Edits to an antibody Fv against a bacterial cyclodeaminase/cyclohydrolase family protein

The target was a bacterial cyclodeaminase/cyclohydrolase family protein: MTSSFLEQLSQPQPDPGGGAAAAYGGMLALALLEKVAQLEAQRPANQGDRQVWEEKLEQLKQLSEDLDRLREEDVRAYAQMAQVRASGCQGPEWQEAIKYALEVPQEIMARAREALGLVAWAGARCRKHLVSDLQVAREFLGAALLGAYHIAWANLPLVEDESRRQDFSQQLVQAETQGRQAFREAGATLAARGFAK

The starting Fv, its heavy (H:) and light (L:) chains each numbered sequentially, was: VH: QVQLVQSGAEVKKPGASVKVSCKASGYTFIDFGMHWVRQAPGQRLEWMGWIRVRFDLKKYSQKFQGRVTITRDTSASTAYMELSSLRSEDTAVYYCAGGPLFFYYNNYLQYWGQGTLVTVSS VL: DIQMTQSPSTLSASVGDRVTITCRASQSIYNNLAWYQQKPGKAPKLLIYDATKLQSGVPSRFSGSGSGTEFTLTISSLQPDDFATYYCQQYFNYPYTFGQGTKVEIK

Co-folded model of the target and the binder:
Amino acid sequence: MTSSFLEQLSQPQPDPGGGAAAAYGGMLALALLEKVAQLEAQRPANQGDRQVWEEKLEQLKQLSEDLDRLREEDVRAYAQMAQVRASGCQGPEWQEAIKYALEVPQEIMARAREALGLVAWAGARCRKHLVSDLQVAREFLGAALLGAYHIAWANLPLVEDESRRQDFSQQLVQAETQGRQAFREAGATLAARGFAK
Amino acid sequence: QVQLVQSGAEVKKPGASVKVSCKASGYTFIDFGMHWVRQAPGQRLEWMGWIRVRFDLKKYSQKFQGRVTITRDTSASTAYMELSSLRSEDTAVYYCAGGPLFFYYNNYLQYWGQGTLVTVSS
Amino acid sequence: DIQMTQSPSTLSASVGDRVTITCRASQSIYNNLAWYQQKPGKAPKLLIYDATKLQSGVPSRFSGSGSGTEFTLTISSLQPDDFATYYCQQYFNYPYTFGQGTKVEIK
Repeated sequence: MTSSFLEQLSQPQPDPGGGAAAAYGGMLALALLEKVAQLEAQRPANQGDRQVWEEKLEQLKQLSEDLDRLREEDVRAYAQMAQVRASGCQGPEWQEAIKYALEVPQEIMARAREALGLVAWAGARCRKHLVSDLQVAREFLGAALLGAYHIAWANLPLVEDESRRQDFSQQLVQAETQGRQAFREAGATLAARGFAK
Repeated sequence: QVQLVQSGAEVKKPGASVKVSCKASGYTFIDFGMHWVRQAPGQRLEWMGWIRVRFDLKKYSQKFQGRVTITRDTSASTAYMELSSLRSEDTAVYYCAGGPLFFYYNNYLQYWGQGTLVTVSS
Repeated sequence: DIQMTQSPSTLSASVGDRVTITCRASQSIYNNLAWYQQKPGKAPKLLIYDATKLQSGVPSRFSGSGSGTEFTLTISSLQPDDFATYYCQQYFNYPYTFGQGTKVEIK
């Protein structure tokens, strides 16, 4: 149940943590997008393109499933880091655990950016009264993106190899930049639906 | 050096299925993003889908949704693409492509397999 | 889907010529663009990624420029080995899509 995840998240335990929470926030946004897509797909045929909205709904459901898996993978990544650290390993096994912990939030960021593109797409086409739900979805996706960014950034100093650390840093900043741009473009699209009285 | 080696050419009848394999070597397979791209005679390259090996996360082009299945066997360092309900217009060379720098690093196709010709004829 | 349009479809040039191929995306893809070279009967080969970055082992006569919706592949001094078809590809949004190709023929 959803209350079970929130209860677990609030406990004085290391997992689930911020990365899993970022994925969950993205799933909330996707649920709002799915609602909009379903409402638009149900319109009388002469007022909307049902097939196009059904195709977007399928894409949205896949993104939601991906984020749900990544929510679980975040927990597994941190459990693995804890186990390796407790065993006293500091060599390649530790670096592999850190790599895993970096990759999960980056995958969350990628899904959040893709979903922001769908907010923009839907926002340009949906009925005006649904735009406010899309603004809520946009904010949750922005938070998911930046939250996952911060989780990845926190682990970056643990990467021992300087060249690899620089590569991950550059890729993480690029993902953040592209994600922020997608967030701004979605916002501009939704704002264009509102206009002066 | 990273190498992608694909299974051999296949001839199929309409309605059948084909499964093409792609074995990776020269890098840790779990870190791969593996894409499948086809090219019909005289046509442009067409992206079919991909798999993020570590997470078993998949994405399919909508055009192939329902007919394509992409899988991997990490113990064999091999990815697979299965295309069902074959039609004559599915006649093409099928490539696997990708590498360690992929999905969230911009999914450009760094390494390519040699291609597998699939011919669909009655 | 993001449509990728290349121009020209075919071009003829002499060894030593400067060759320019353009690629236009139907919406902004930022720098998420790659260029590939394909010779008859062979798999494509990556030349340029992230719009401007040269792949390791690719000769420096190849360069890429552009961002957003307009991109250019340039061969500064065409060599006999450069006879091929060139494709651009976007990897910003699914499905990833390729241009229709530009065949470079040597006179």

All structures and binding effects here were computed, and only experiments could confirm them.

Step 1. In silico, the affinity of H:p.Arg52His fell far below that of the starting design. In CDR-H2, H:Arg52 had formed salt bridges with the target's Glu103 and Glu107. Histidine is shorter and mostly neutral, so it probably could not replace them, although the variant could not be placed reliably on the target. The starting design remained the current lead.

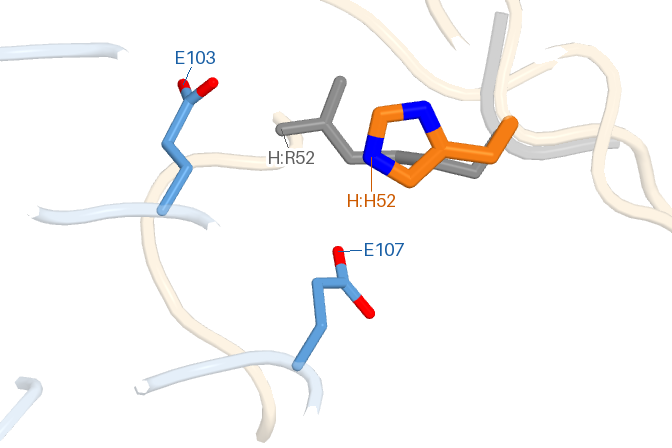
H:p.Arg52His laid onto the earlier pose, with the old side chain in gray, the new one in orange, and target Glu103 and Glu107 in blue. These views use one predicted model apiece and draw its polar contacts as dashes; the text counts only contacts that most of the models share.

Step 2. H:p.Tyr104Phe was compared with the current lead, and its predicted binding was judged far worse. This CDR-H3 tyrosine had only grazed target Gln106, Glu107, Ala110 and Gln171, and the variant's pose was uncertain. Removing just the hydroxyl seemed costly, but those faint contacts did not explain why. Tyrosine stayed.

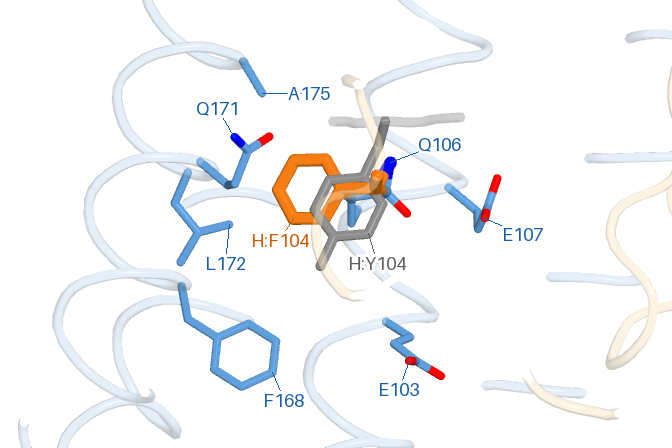
H:p.Tyr104Phe, with target residues including Gln106, Glu107 and Gln171.

Step 3. Consider L:p.Phe92Tyr, which improved predicted binding. In CDR-L3, L:Phe92 had rested against target Arg113 and made a backbone hydrogen bond with it. Tyrosine kept both contacts and added another hydrogen bond to that arginine, while H:Tyr105 gained packing against target Ala175. A ring with a polar tip plausibly suited the charged partner better. This variant became the current lead.

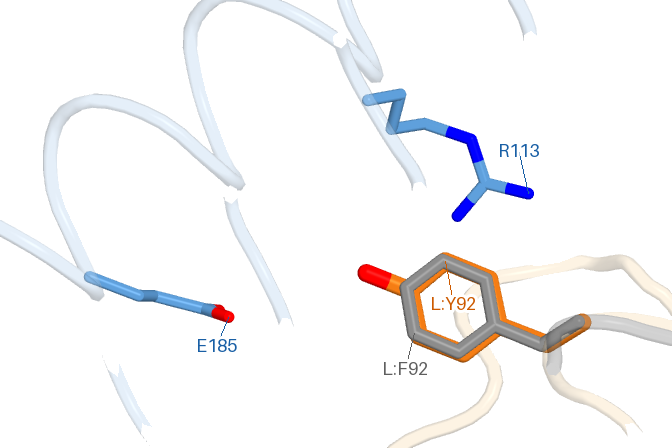
L:p.Phe92Tyr, with target Arg113 and Glu185.

Step 4. With H:p.Tyr105Ser, computed affinity stayed about level with the current lead. The CDR-H3 tyrosine had lain against target Ala110 and Ala175, whereas serine merely brushed target Gln174. Since the ring could go at so little cost, its packing probably contributed little. The edit was not carried forward.

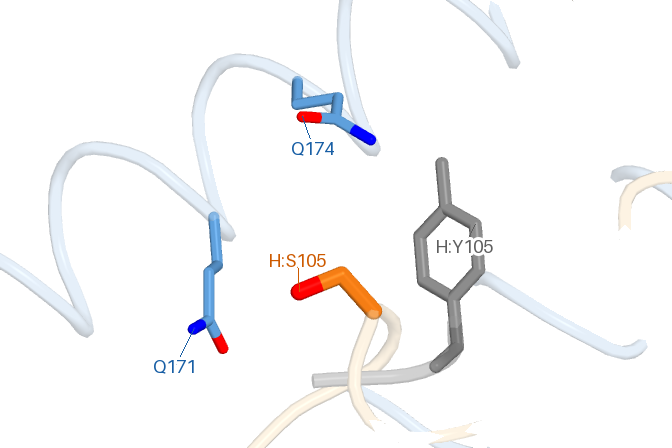
H:p.Tyr105Ser, with the old binder laid onto the new pose near target Gln171 and Gln174.

Step 5. The sequence containing H:p.Arg54Tyr was predicted to bind far more loosely and was set aside. H:Arg54, in CDR-H2, had formed salt bridges with target Glu96 and Glu103 and leaned on target Tyr100. No dependable complex emerged for the variant. Tyrosine offers a packing surface but no positive charge, which this acidic patch likely required.

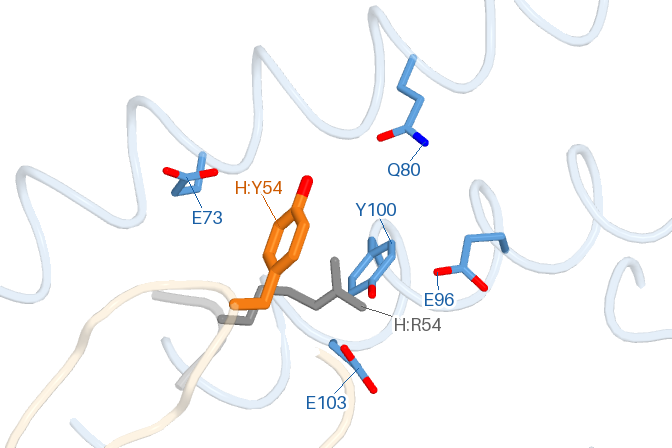
H:p.Arg54Tyr, with target residues including Glu96, Tyr100 and Glu103.

Step 6. Modelled binding after H:p.Tyr104Asp deteriorated sharply. In the current lead, H:Tyr104 packed against target Gln171 and Gln174, but aspartate hardly reached Gln171. Since phenylalanine had also fared badly, the position seemed to need the whole tyrosine, both ring and hydroxyl, and it was retained.

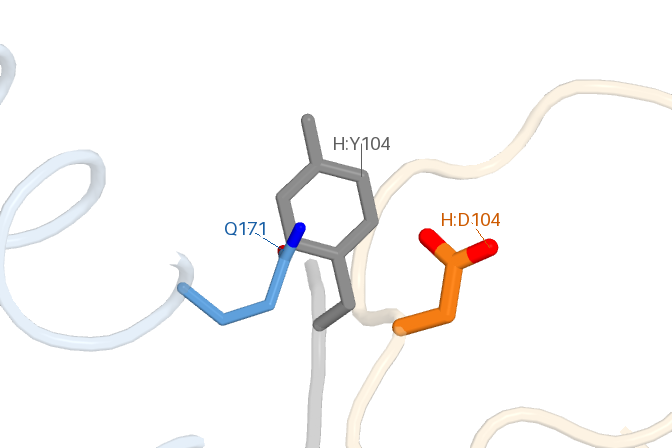
H:p.Tyr104Asp, with the old binder laid onto the new pose near target Gln171.

Step 7. In silico, the affinity of L:p.Asn32Glu declined steeply relative to the current lead. This CDR-L1 asparagine had made only glancing contact with target Gln178, and the variant had no trustworthy pose, so the contacts left the loss unexplained. A longer, negative side chain may have been unwelcome against a largely acidic site. The edit was dropped.

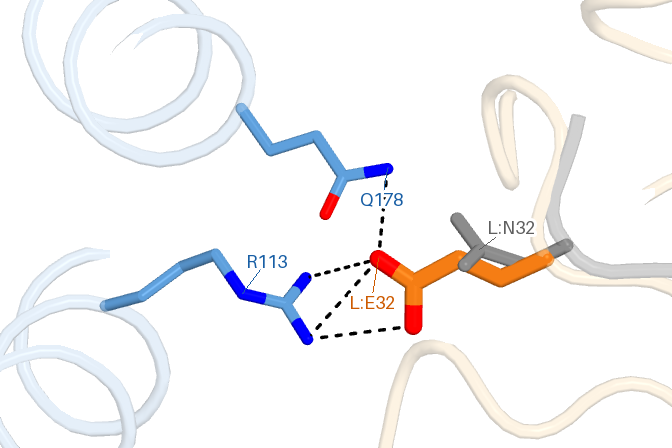
L:p.Asn32Glu, with target Arg113 and Gln178.

Step 8. H:p.Leu57Val was weighed against the current lead, and its computed binding was far worse. From CDR-H2, H:Leu57 had nestled against Asp66, Arg69 and Leu70 on a target helix. Valine is also hydrophobic, but it is shorter and branches nearer the backbone, so it may have failed to fill that space. The variant's placement was too uncertain to check this, and leucine stayed.

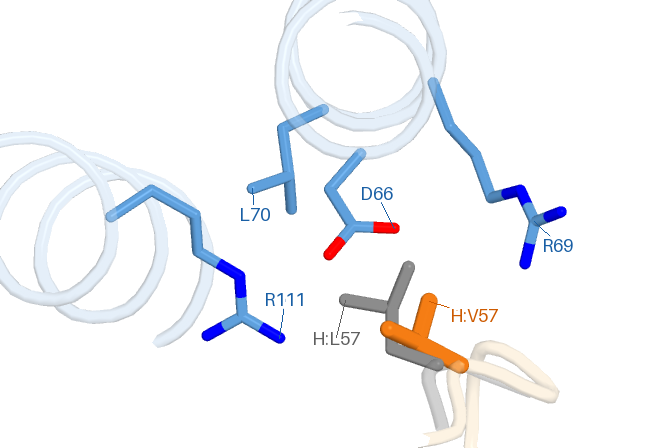
H:p.Leu57Val laid onto the earlier pose, with target Asp66, Arg69, Leu70 and Arg111.

Step 9. Take H:p.Arg54Gly, which greatly worsened predicted binding. Glycine removed the side chain that had paired with target Glu96 and Glu103 and touched target Tyr100, and no convincing pose was found. Added backbone flexibility may have hurt, but lost charge was the simplest explanation covering both glycine and tyrosine. Arginine was kept.

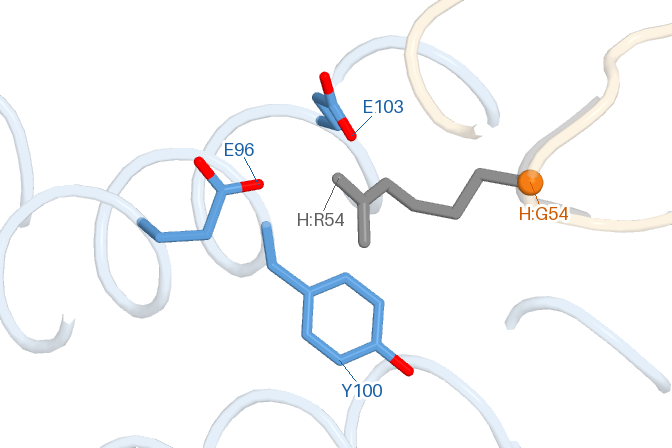
H:p.Arg54Gly laid onto the earlier pose, with target Glu96, Tyr100 and Glu103.

Step 10. The expected affinity of H:p.Lys59Gly sank far below that of the current lead. H:Lys59, also in CDR-H2, had made a salt bridge with target Glu114, which glycine cannot form. How the variant would sit remained unclear, but the result suggested another important charge pair along this loop. The current lead stood.

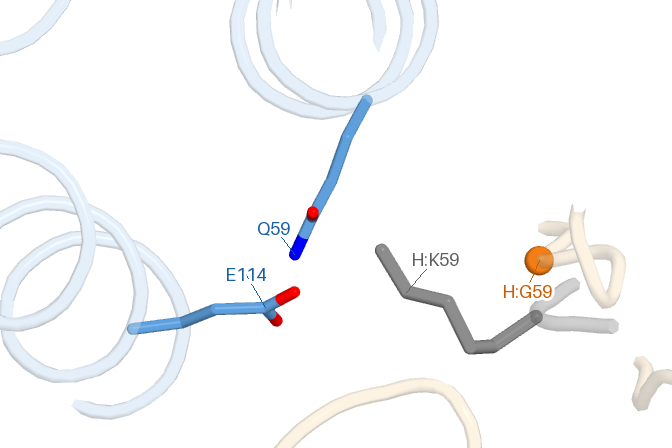
H:p.Lys59Gly, with target Gln59 and Glu114.

Step 11. The sequence containing L:p.Tyr94Leu bound far more loosely in the predictions. The CDR-L3 tyrosine had packed against target Glu114, while the leucine variant yielded no reliable arrangement. A flat ring with a polar edge perhaps suited that charged neighbour better than a branched hydrocarbon did. This edit was discarded.

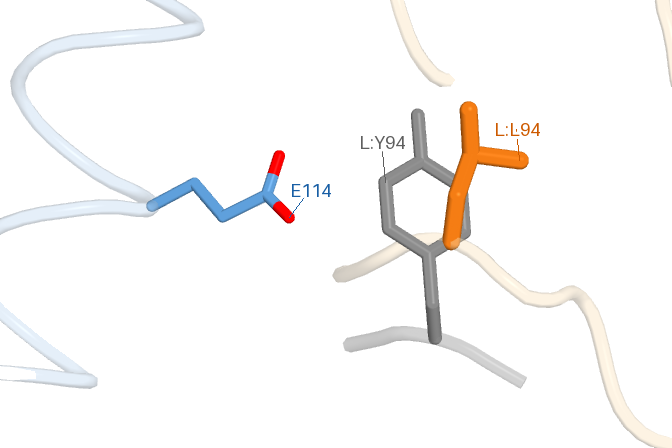
L:p.Tyr94Leu, with target Glu114.

Step 12. Predicted binding after H:p.Tyr105Arg remained comparable to that of the current lead. Where tyrosine had contacted target Ala110 and Ala175, arginine lay against target Gln171, and L:Asn93 gained a hydrogen bond to target Arg113. With tyrosine, serine and arginine all faring alike, this position appeared tolerant of size and charge changes. The current lead was unchanged.

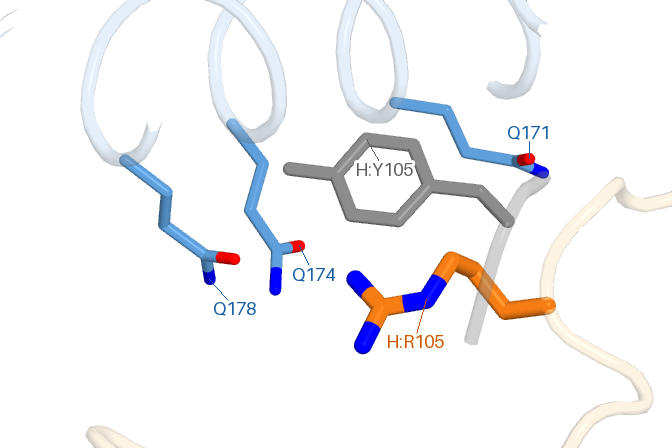
H:p.Tyr105Arg, with the old binder laid onto the new pose near target Gln171, Gln174 and Gln178.

Step 13. In silico, the affinity of L:p.Tyr30Phe improved over the current lead. In CDR-L1, tyrosine had packed against target Gln181 and hydrogen-bonded to target Glu185. Phenylalanine gave up that bond and lay against both Gln178 and Gln181 of the target. Nearby, L:Tyr92 gained packing with target Gln178, L:Asn31 lost its hydrogen bond to that residue, and L:Asn93 gained one to target Arg113. Better packing may have outweighed the lost bonds. The edit joined L:p.Phe92Tyr in the current lead.

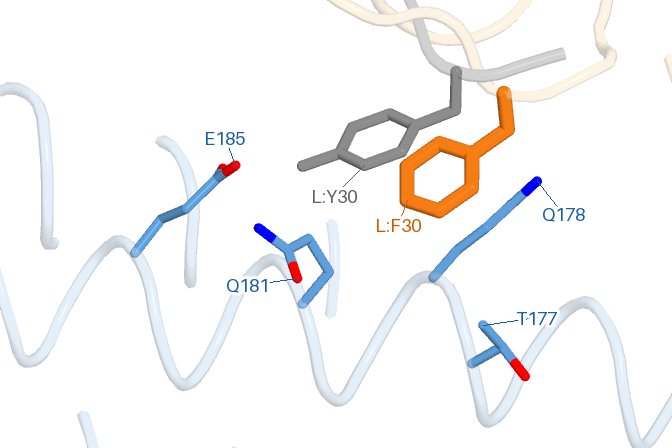
L:p.Tyr30Phe, with target Thr177, Gln178, Gln181 and Glu185.

Step 14. H:p.Phe55Leu was set against the current lead, and its modelled binding was judged better. The CDR-H2 phenylalanine had contacted target Glu73, Tyr100, Val104 and Glu107. Leucine kept only the Tyr100 packing and the backbone hydrogen bond with target Arg69. However, H:Arg52 and H:Arg54 now pressed against target Glu103, and H:Leu57 traded target Arg69 for Glu107. Farther away, L:Asn32 lost a hydrogen bond to target Gln178, and L:Tyr94 lost its packing with target Glu114. The smaller side chain may have let the loop settle more closely on the acidic patch. The edit was carried forward.

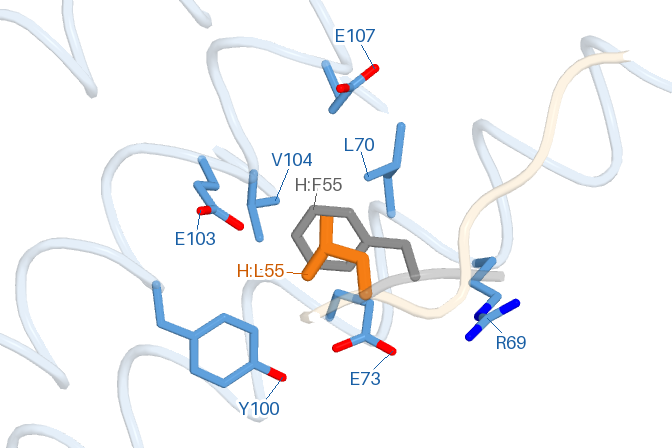
H:p.Phe55Leu, with target residues including Arg69, Tyr100, Glu103 and Glu107.

Step 15. Consider H:p.Leu57Gln, which made computed binding far worse. Leucine had by then been lodged against target Asp66, Leu70, Glu107 and Arg111, and the glutamine variant could not be positioned with confidence. Together with the valine result, this suggested a need for both leucine's reach and its nonpolar surface. Leucine was retained.

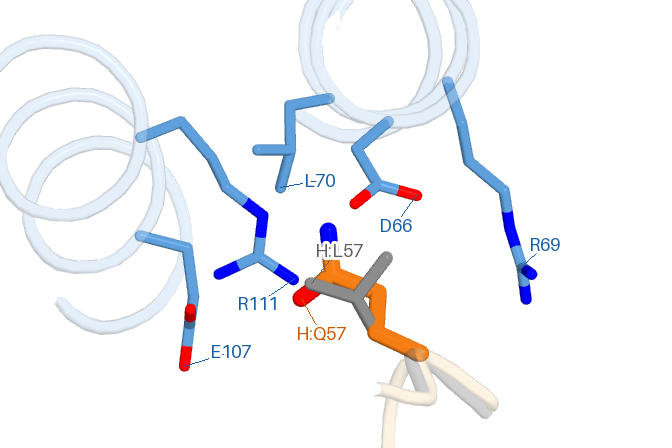
H:p.Leu57Gln laid onto the earlier pose, with target residues including Asp66, Leu70, Glu107 and Arg111.

Step 16. The predicted affinity of H:p.Phe102Ile stayed roughly level with the current lead. In CDR-H3, phenylalanine had rested on target Lys99 and Arg164. Isoleucine kept the first contact and exchanged the second for target Glu103, while L:Asn32 regained its hydrogen bond to target Gln178. Either hydrophobic side chain apparently served, and the edit was not adopted.

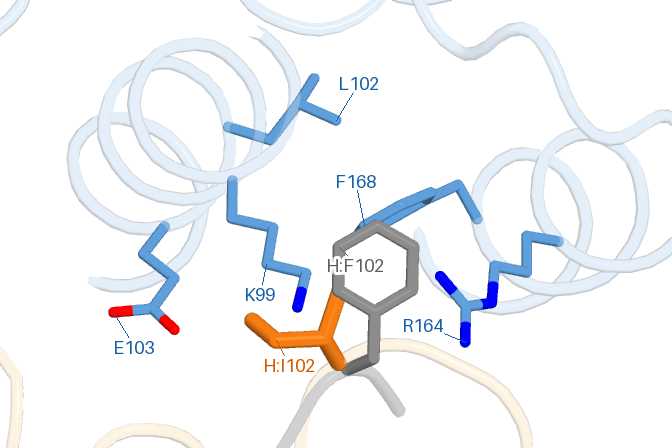
H:p.Phe102Ile, with target residues including Lys99, Glu103 and Arg164.

The best design overall carried L:p.Phe92Tyr, L:p.Tyr30Phe and H:p.Phe55Leu. It had a confidently modelled interface and was predicted to bind far better than the starting Fv.

Its sequence was: VH: QVQLVQSGAEVKKPGASVKVSCKASGYTFIDFGMHWVRQAPGQRLEWMGWIRVRLDLKKYSQKFQGRVTITRDTSASTAYMELSSLRSEDTAVYYCAGGPLFFYYNNYLQYWGQGTLVTVSS VL: DIQMTQSPSTLSASVGDRVTITCRASQSIFNNLAWYQQKPGKAPKLLIYDATKLQSGVPSRFSGSGSGTEFTLTISSLQPDDFATYYCQQYYNYPYTFGQGTKVEIK

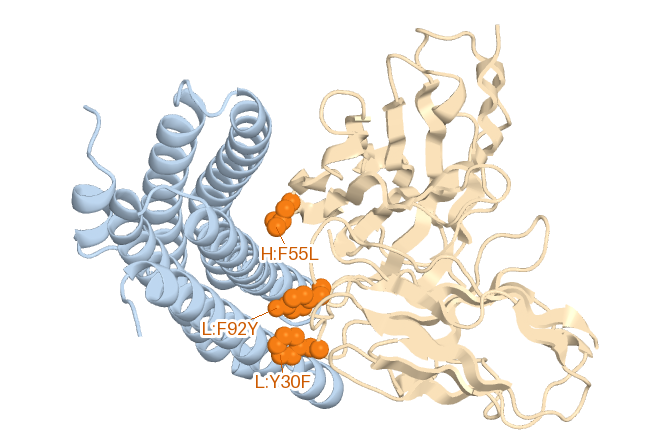
The whole final complex, with the target in pale blue, the binder in pale orange, and the side chains that differ from the start as orange spheres.

So what did this target want from a binder? The predictions favored long, positive side chains in CDR-H2 facing its acidic helices: H:Arg52 against target Glu103 and Glu107, H:Arg54 against target Glu96 and Glu103, and H:Lys59 against target Asp66 and Glu114. Among these charges they favored well-fitted aliphatic side chains at H:Leu55 and H:Leu57. In CDR-H3, they called for both the ring and the hydroxyl of H:Tyr104, beside target Gln106, Gln171 and Ala175, while H:Phe102 and H:Tyr105 tolerated the replacements tried.

On the light chain, the predictions favored a hydrogen-bonding ring, L:Tyr92, at target Arg113, and a plain ring, L:Phe30, over target Gln178 and Gln181. They argued against removing the positive charges of CDR-H2, shortening H:Leu57 or making it polar, and putting an acid in place of H:Tyr104 or L:Asn32. They also disfavored leucine in place of L:Tyr94, even though that tyrosine's packing was absent from the final model.